# Tuning a nanobody against an Abi family protein

The target, an Abi family protein from Enterobacterales (possibly a single domain of it): MPTTLYSKPYRTPADLINDLKSKKLEFLDEAEAENTLSQISYYHFKIYLHPLLDPASPGGKHYRKDEYFEYGVELYRFDEKLRVLLFGVIARRLC

The starting nanobody: QVQLQESGGGLVQPGGSLRLSCAASGTLIALSIMGWYRQAPGKERELVASILILGRTIYAESVEGRFTISRDNVKNTLYLQMNSLKPEDTAMYYCRDILTNSWGQGTQVTVSS

The predicted pose of the binder on its target:
């Protein structure tokens, strides 16, 4: 029995990738992208794709040529490391 | 204002080597995603290599094993070491700060017998 019976309106990682590709975003490794999107909230993640948007596109909703999903992942991971580092510093000072 | 200035291009024989440099100002390349792109006459611009904030590198399949992207964060300079050059590598090579979408003027690489 297919596990997708109930959820066509939900955006699966594959659906998100197809949507992003329709907006001209490129992918170096779609399997890894799918894995990443299964582990994170896309609502929060998508802000890290914002620097890659072409402001001249209609509504600013399409990506510039030569922009890759993996660049957004790098920003997400870098920001995550920064938050962990800062939380550790604050926790030590509060003790 | 971000400024990127490429150098190190030139004419080289097949099998030869060149090292491209990109001196950056107005940005800290250690905190950005940096890339080398190339455009041959009549062709679309393509990614050659990029180096991510945390040091991971990405290469186009056509240059894998022959080219090496690196950076010197003290000198704020991006490099592309190009070995085993082929006529197909002939192009204008551009340095890019991906996060600010800033481009250099390019440096010509010509590989001919």
């Amino acid at each position: 029995m297919p596990t997708t019976l109930y959820s066509k309106p939900y955006r699966t990682p594959a659906d998100l990738i197809n949507d992003l590709k329709s907006k001209k975003l490129e992918f170096l490794d779609e399997a890894e992208a799918e894995n990443t999107l299964s582990q994170i909230s896309y609502y929060h993640f998508k802000i890290y794709l914002h620097p890659l948007l072409d402001p001249a596109s209609p509504g600013g909703k399409h990506y510039r040529k030569d922009e890759y999903f993996e660049y957004g992942v790098e920003l997400y991971r870098f920001d995550e490391k920064l938050r962990v580092l800062l939380f550790g510093v604050i926790a030590r000072r509060l003790c | 204002q971000v400024q990127l200035q490429e150098s190190g291009g030139g004419l080289v024989q097949p099998g030869g080597s060149l090292r491209l440099s990109c001196a950056a100002s107005g940005t800290l390349i250690a905190l950005s995603i940096m890339g080398w792109y190339r455009q041959a006459p009549g062709k679309e611009r393509e990614l050659v290599a990029s180096i991510l904030i945390l040091g991971r590198t990405i290469y186009a399949e056509s240059v894998e094993g022959r080219f090496t992207i690196s950076r010197d964060n003290v000198k704020n300079t991006l490099y592309l070491q190009m070995n085993s050059l082929k006529p197909e590598d002939t192009a204008m090579y551009y340095c890019r700060d991906i996060l600010t979408n800033s481009w250099g003027q390019g440096t010509q690489v010509t590989v001919s017998s």

The site combined a helix and neighboring loops. The target's helix presented Y71, E74, L75, F78 and K81, the loop before it carried the mostly charged stretch from R64 to Y68, and a separate loop contributed L28. The nanobody met this surface with its binding loops, CDR1, CDR2 and CDR3, and part of its framework. Numbering here is sequential along each chain and follows no antibody scheme.

Every structure and outcome below was computed, with nothing measured in a lab. Each step mutated the working design, meaning the best one so far.

## The CDRs against the target helix

Step 1 changed L to K at position 54 and I to G at position 98. In CDR2, L54 had lain against the target's E74 and K81, with a backbone hydrogen bond to E74, while I98 in CDR3 rested on the target's Y71. The variant ranked worse and could not be placed reliably. A lysine beside K81 may have been repelled, or glycine may have left Y71 uncovered.

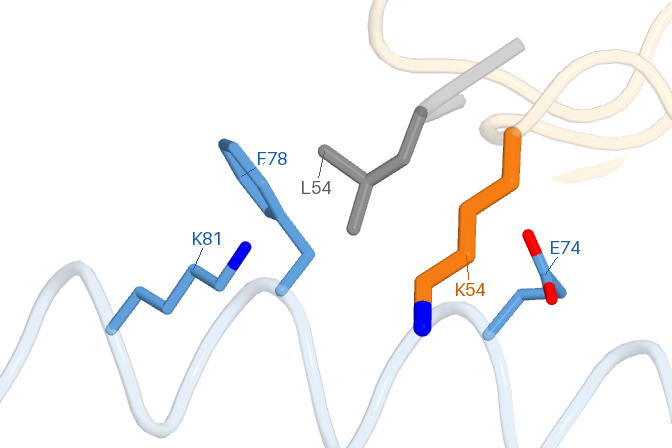
L to K at position 54 near target E74, F78 and K81, with the old side chain gray, the new one orange and target residues blue. Only one of the repeated predictions is pictured each time, with dashes for its possible hydrogen bonds; a bond that most other predictions lack is treated as absent in the text.

Step 2 altered CDR1, with L to R at position 31 and I to L at position 33. L31 had only grazed the target's F78, whereas I33 touched its Y71 and E74. This pair ranked worse, with no dependable model of the complex. Arginine's charge or leucine's different branching could have been responsible.

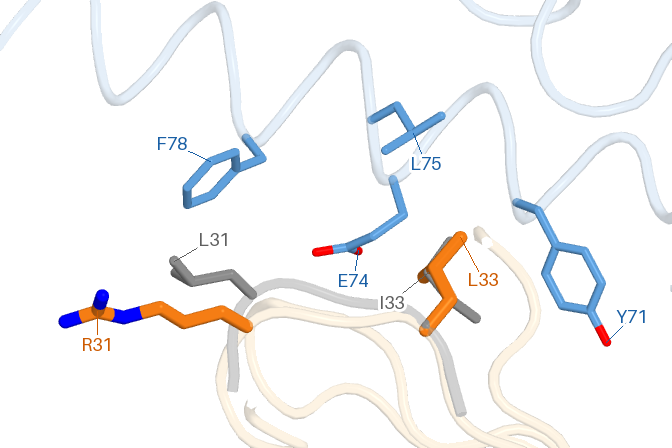
I to L at position 33 and L to R at position 31, with target Y71, E74, L75 and F78.

In step 3, I to V at position 53 shortened a CDR2 residue that touched the target's E74 and F78 and hydrogen-bonded to E74 through its backbone. The result ranked worse, and its placement was uncertain. The contacts did not explain why so small a change mattered.

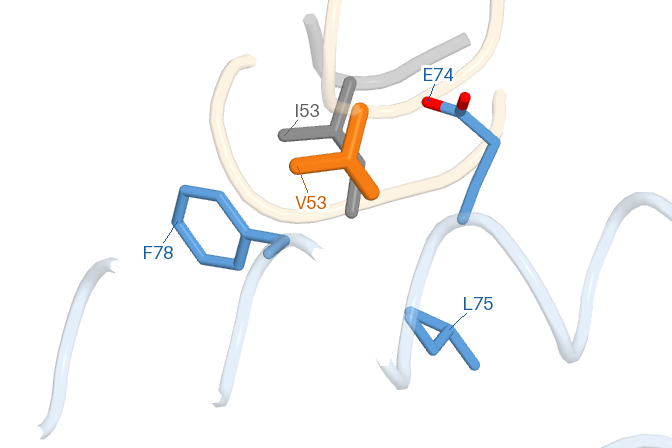
I to V at position 53, beside target E74, L75 and F78.

Step 4 introduced L to W at position 31, at the fringe of the target's F78, and S to M at position 50, where the CDR2 serine sat against the target's Y71. It ranked far worse. No clear binding arrangement emerged, possibly because one or both larger side chains lacked room.

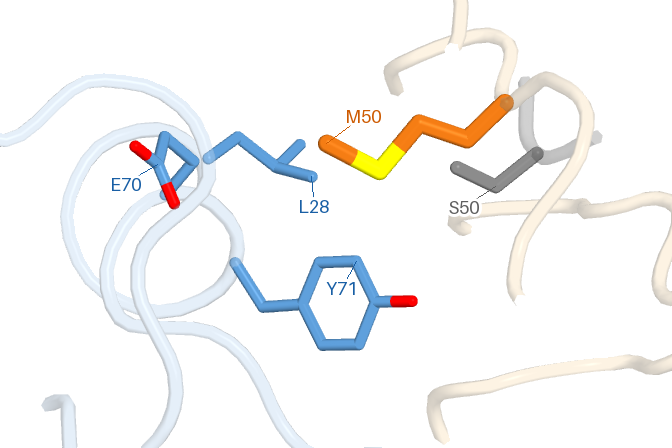
S to M at position 50, with target L28, E70 and Y71.

Step 5 made L to A at both positions 52 and 99. L52 in CDR2 had covered the target's Y71 and E74, and L99 in CDR3 had met its L75. The design ranked worse and had no trustworthy fit. Alanine probably offered too little nonpolar surface at one or both positions.

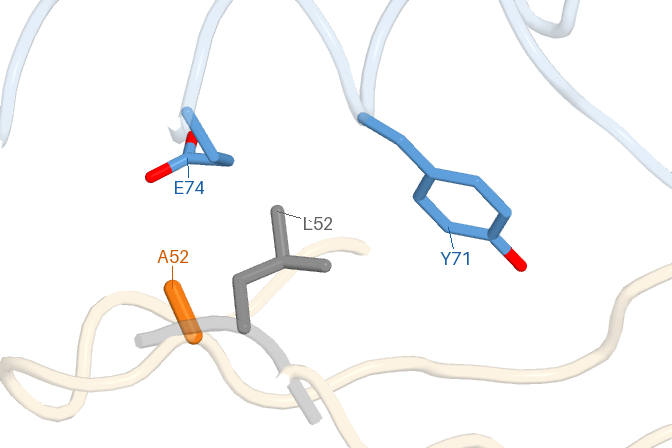
L to A at position 52, facing target Y71 and E74.

Step 6, still built on the starting sequence, combined I to P at position 33 with L to R at position 99. I33 had contacted the target's Y71 and E74, and L99 its L75. The combination ranked better and became the working design.

Both new residues leaned on the target's L75. Elsewhere, binder L47 gained a backbone hydrogen bond to target D66, and binder R56 and I58 reached target L28 and Y68, respectively. Binder Y37, L54 and N101 lost their packing against target D66, K81 and R64, in that order. Proline may have stiffened CDR1, while arginine's long hydrocarbon stem could stand in for leucine, but neither mutation was tested alone.

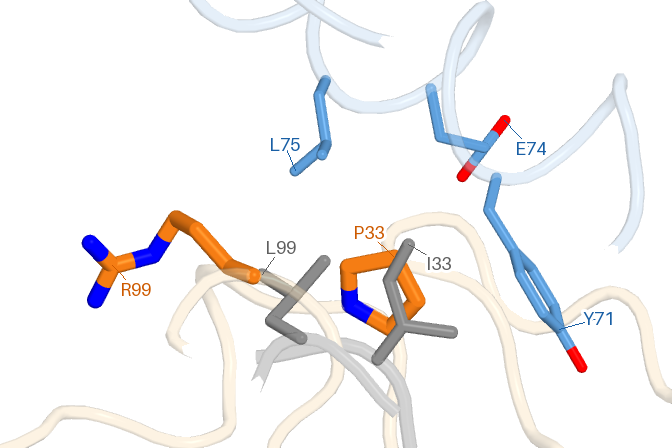
I to P at position 33 and L to R at position 99, with target Y71, E74 and L75.

Step 7 tried I to P at position 53, replacing the isoleucine that met the target's E74 and F78. The ranking was essentially unchanged, so isoleucine stayed. Proline still touched E74 but lost F78 and the backbone hydrogen bond. New contacts may have compensated: binder P33 and I58 reached target Y71, and binder L52 reached target E70.

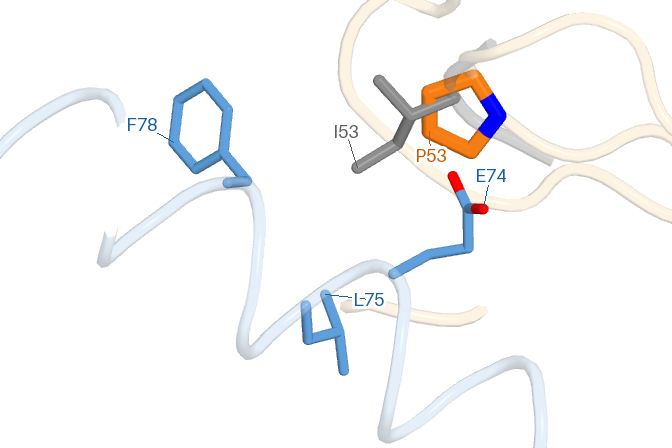
I to P at position 53, alongside target E74, L75 and F78.

## Around the target's Y71

Step 8 paired P to Y at position 33 with L to I at position 52. The proline had rested on the target's L75, and the leucine on its Y71 and E74. This variant ranked far worse and gave no reliable structure of the complex. A bulky ring in CDR1, or branching nearer the CDR2 backbone, may have disturbed the fit against the helix.

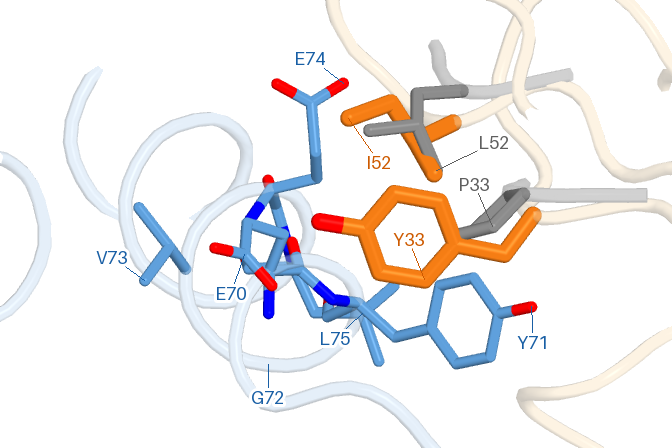
P to Y at position 33 and L to I at position 52, laid onto the earlier design's pose, with target E70 through L75.

Step 9 changed I to R at position 98, where isoleucine lay against the target's Y71. On its own, this mutation made the design rank far worse and left its placement unresolved. The likely reason was that a long, charged side chain poorly replaced a compact, nonpolar one beside the aromatic ring.

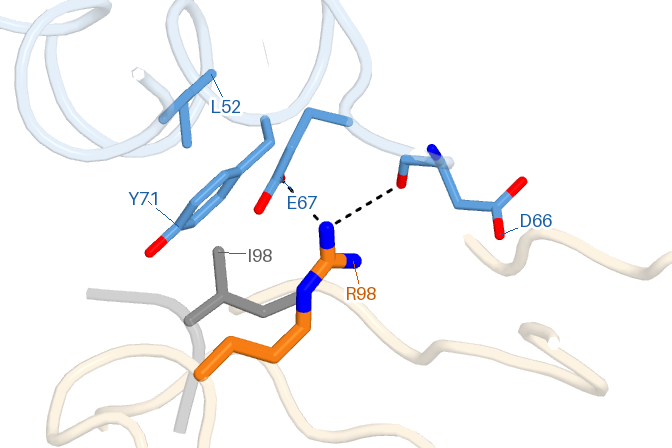
I to R at position 98, with the target's own L52, D66, E67 and Y71.

In step 10, P to A at position 33 replaced the contact with target L75, and L to Y at position 52 replaced those with target Y71 and E74. The pair ranked far worse, and its contacts could not be assigned with confidence. Losing proline's rigidity and crowding Y71 with another ring were both plausible causes.

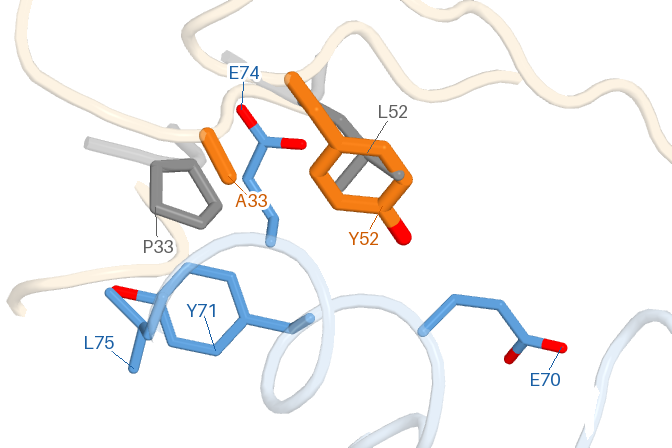
L to Y at position 52 and P to A at position 33, with target E70, Y71, E74 and L75.

## The charged loop and the adjoining helix

Step 11 made R to K at position 96 in CDR3. The arginine had formed a salt bridge with the target's E67 while lying near its similarly charged R64. Lysine ranked worse. It kept both relationships, and binder N101 regained packing on target R64, so the contacts offered no clear explanation. Arginine's broader charged group may have engaged E67 more favorably.

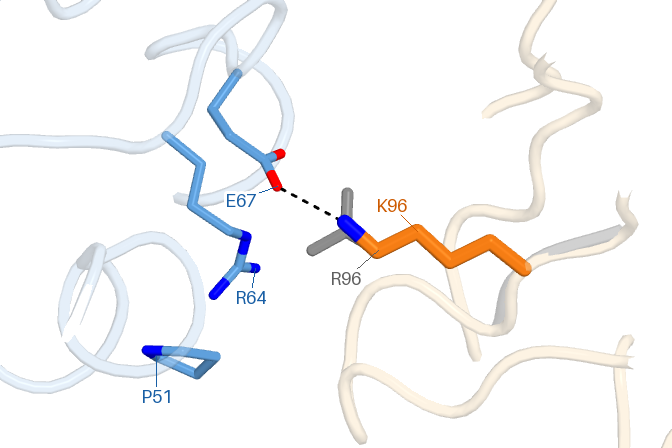
R to K at position 96, near target P51, R64 and E67.

Step 12 brought I to T at position 53 and N to D at position 101. I53 had touched the target's E74 and F78, and N101 in CDR3 had hydrogen-bonded to its R64. The design ranked better, and both mutations were carried forward.

T53 gave up F78 but kept the backbone hydrogen bond to E74 and added one from its side chain. D101 formed a salt bridge with R64. Binder P33 also reached target E74, binder R99 reached target F78, and binder R56 paired with target D29. Both mutations gave a charged target residue a more complementary partner, which probably helped, though their shares could not be separated.

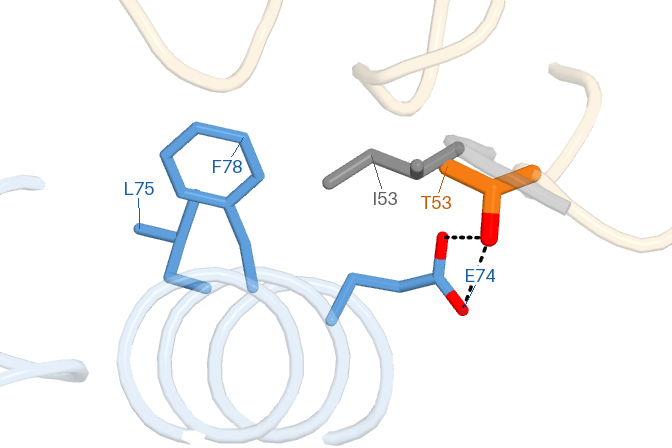
I to T at position 53, with target E74, L75 and F78.

Step 13 combined L to F at position 52 with R to I at position 99. L52 had lain across the target's Y71 and E74, and R99 across its L75 and F78. The outcome was a worse ranking. Both replacements kept those partners, and F52 added target E70, but binder S50 lost target Y71 and binder R56 lost its salt bridge to target D29. The larger ring may have nudged CDR2 aside, although removing the arginine could also have mattered.

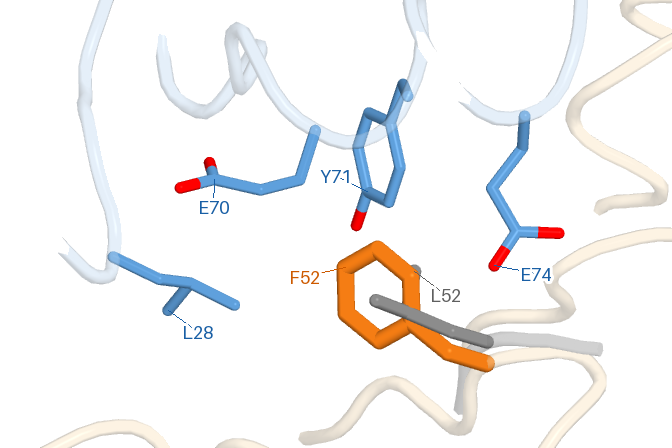
L to F at position 52, with target L28, E70, Y71 and E74.

## The edges of the site

Step 14 made I to F at position 58 and R to N at position 96. I58 in CDR2 had touched the target's L28 and Y68, while R96 paired with its E67. The variant ranked far worse, with no convincing placement. Neutral asparagine could not preserve a salt bridge, and phenylalanine may have been too large for isoleucine's space.

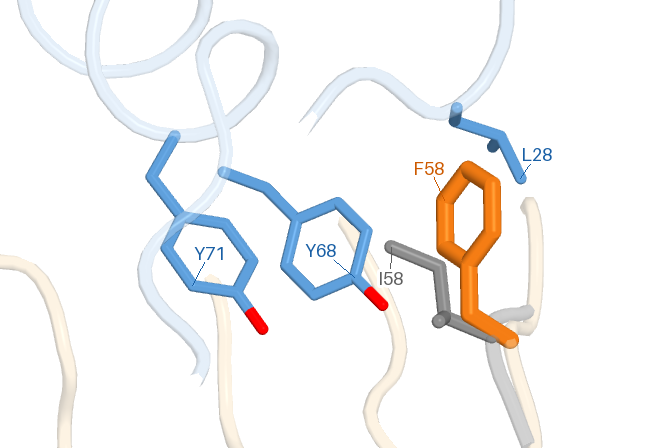
I to F at position 58, laid onto the earlier design's pose, with target L28, Y68 and Y71.

Step 15 tested I to Y at position 58 alone, again replacing the contact with target L28 and Y68. It too ranked far worse. Tyrosine kept L28 but traded Y68 for the target's D29. Framework residues Y37 and E44 gained contacts, including a hydrogen bond from Y37 to target Y71, yet binder S50 and L52 came away from Y71 and binder L47 lost packing on target D66. An aromatic ring here seemed to unseat CDR2, which would also fit the previous step.

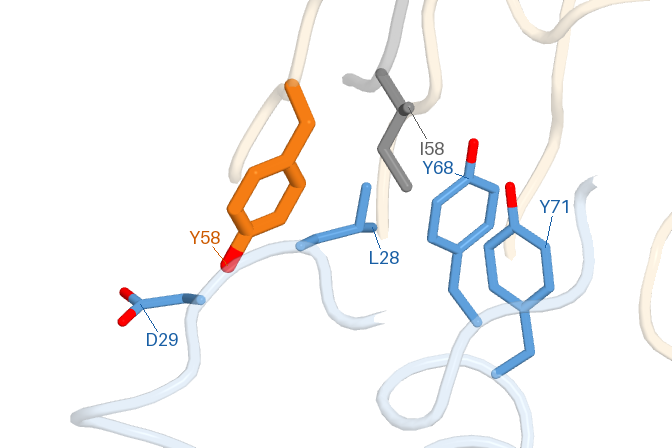
I to Y at position 58, with target L28, D29, Y68 and Y71.

Step 16 changed L to D at position 31, where the CDR1 leucine by then rested against the target's F78. Aspartate ranked better and was kept. It stayed in touch with F78 and formed a salt bridge with the target's K81, while binder L52 picked up target E70. Matching the lysine's charge was the likely benefit, consistent with the poorer showing of the earlier pairs that put arginine or tryptophan here.

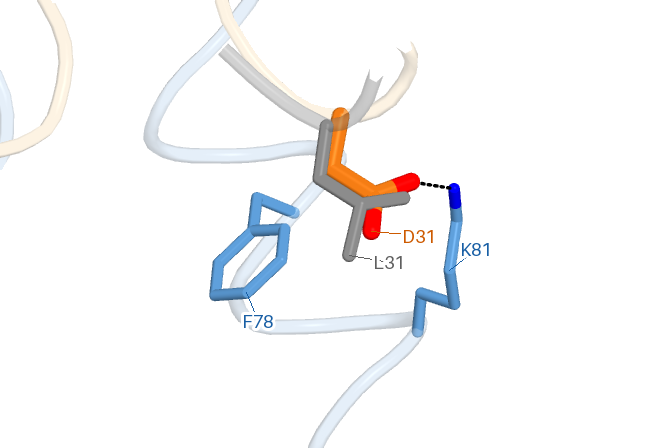
L to D at position 31, beside target F78 and K81.

## The interface as a whole

The best design was the one from step 16: QVQLQESGGGLVQPGGSLRLSCAASGTLIADSPMGWYRQAPGKERELVASILTLGRTIYAESVEGRFTISRDNVKNTLYLQMNSLKPEDTAMYYCRDIRTDSWGQGTQVTVSS

It carried L to D at position 31, I to P at position 33, I to T at position 53, L to R at position 99 and N to D at position 101. It ranked far better than the start, and its interface was predicted with confidence.

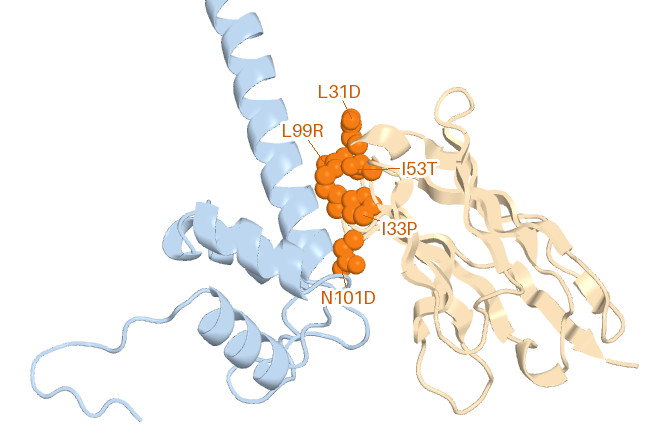
The final complex, with the target pale blue, the binder pale orange and side chains that differ from the start as orange spheres.

The predictions favored modestly sized side chains around the target's Y71, supplied by binder P33, S50, L52 and I98, with the serine also offering a hydrogen bond. Alongside them, aliphatic I58 on the binder spanned target L28 and Y68, framework L47 met target D66 and Y68, and the binder's long R99 lay over target L75 and F78.

Around that center, the predictions favored partners for the target's charges: an acid at binder position 31 for K81, and arginine rather than lysine at 96 for E67. A hydroxyl at 53 for target E74 and an acid at 101 for target R64 were favored as a pair. Binder R56 ended in a salt bridge with target E32.

The clearest things to avoid were tyrosine at binder position 58, arginine at 98 and, less severely, valine at 53. Every variant that replaced the binder's S50, L52 or P33 also ranked worse, though always alongside another mutation. Overall, predicted binding benefited from a compact center and complementary polar groups around it, while added aromatic bulk consistently accompanied a worse ranking.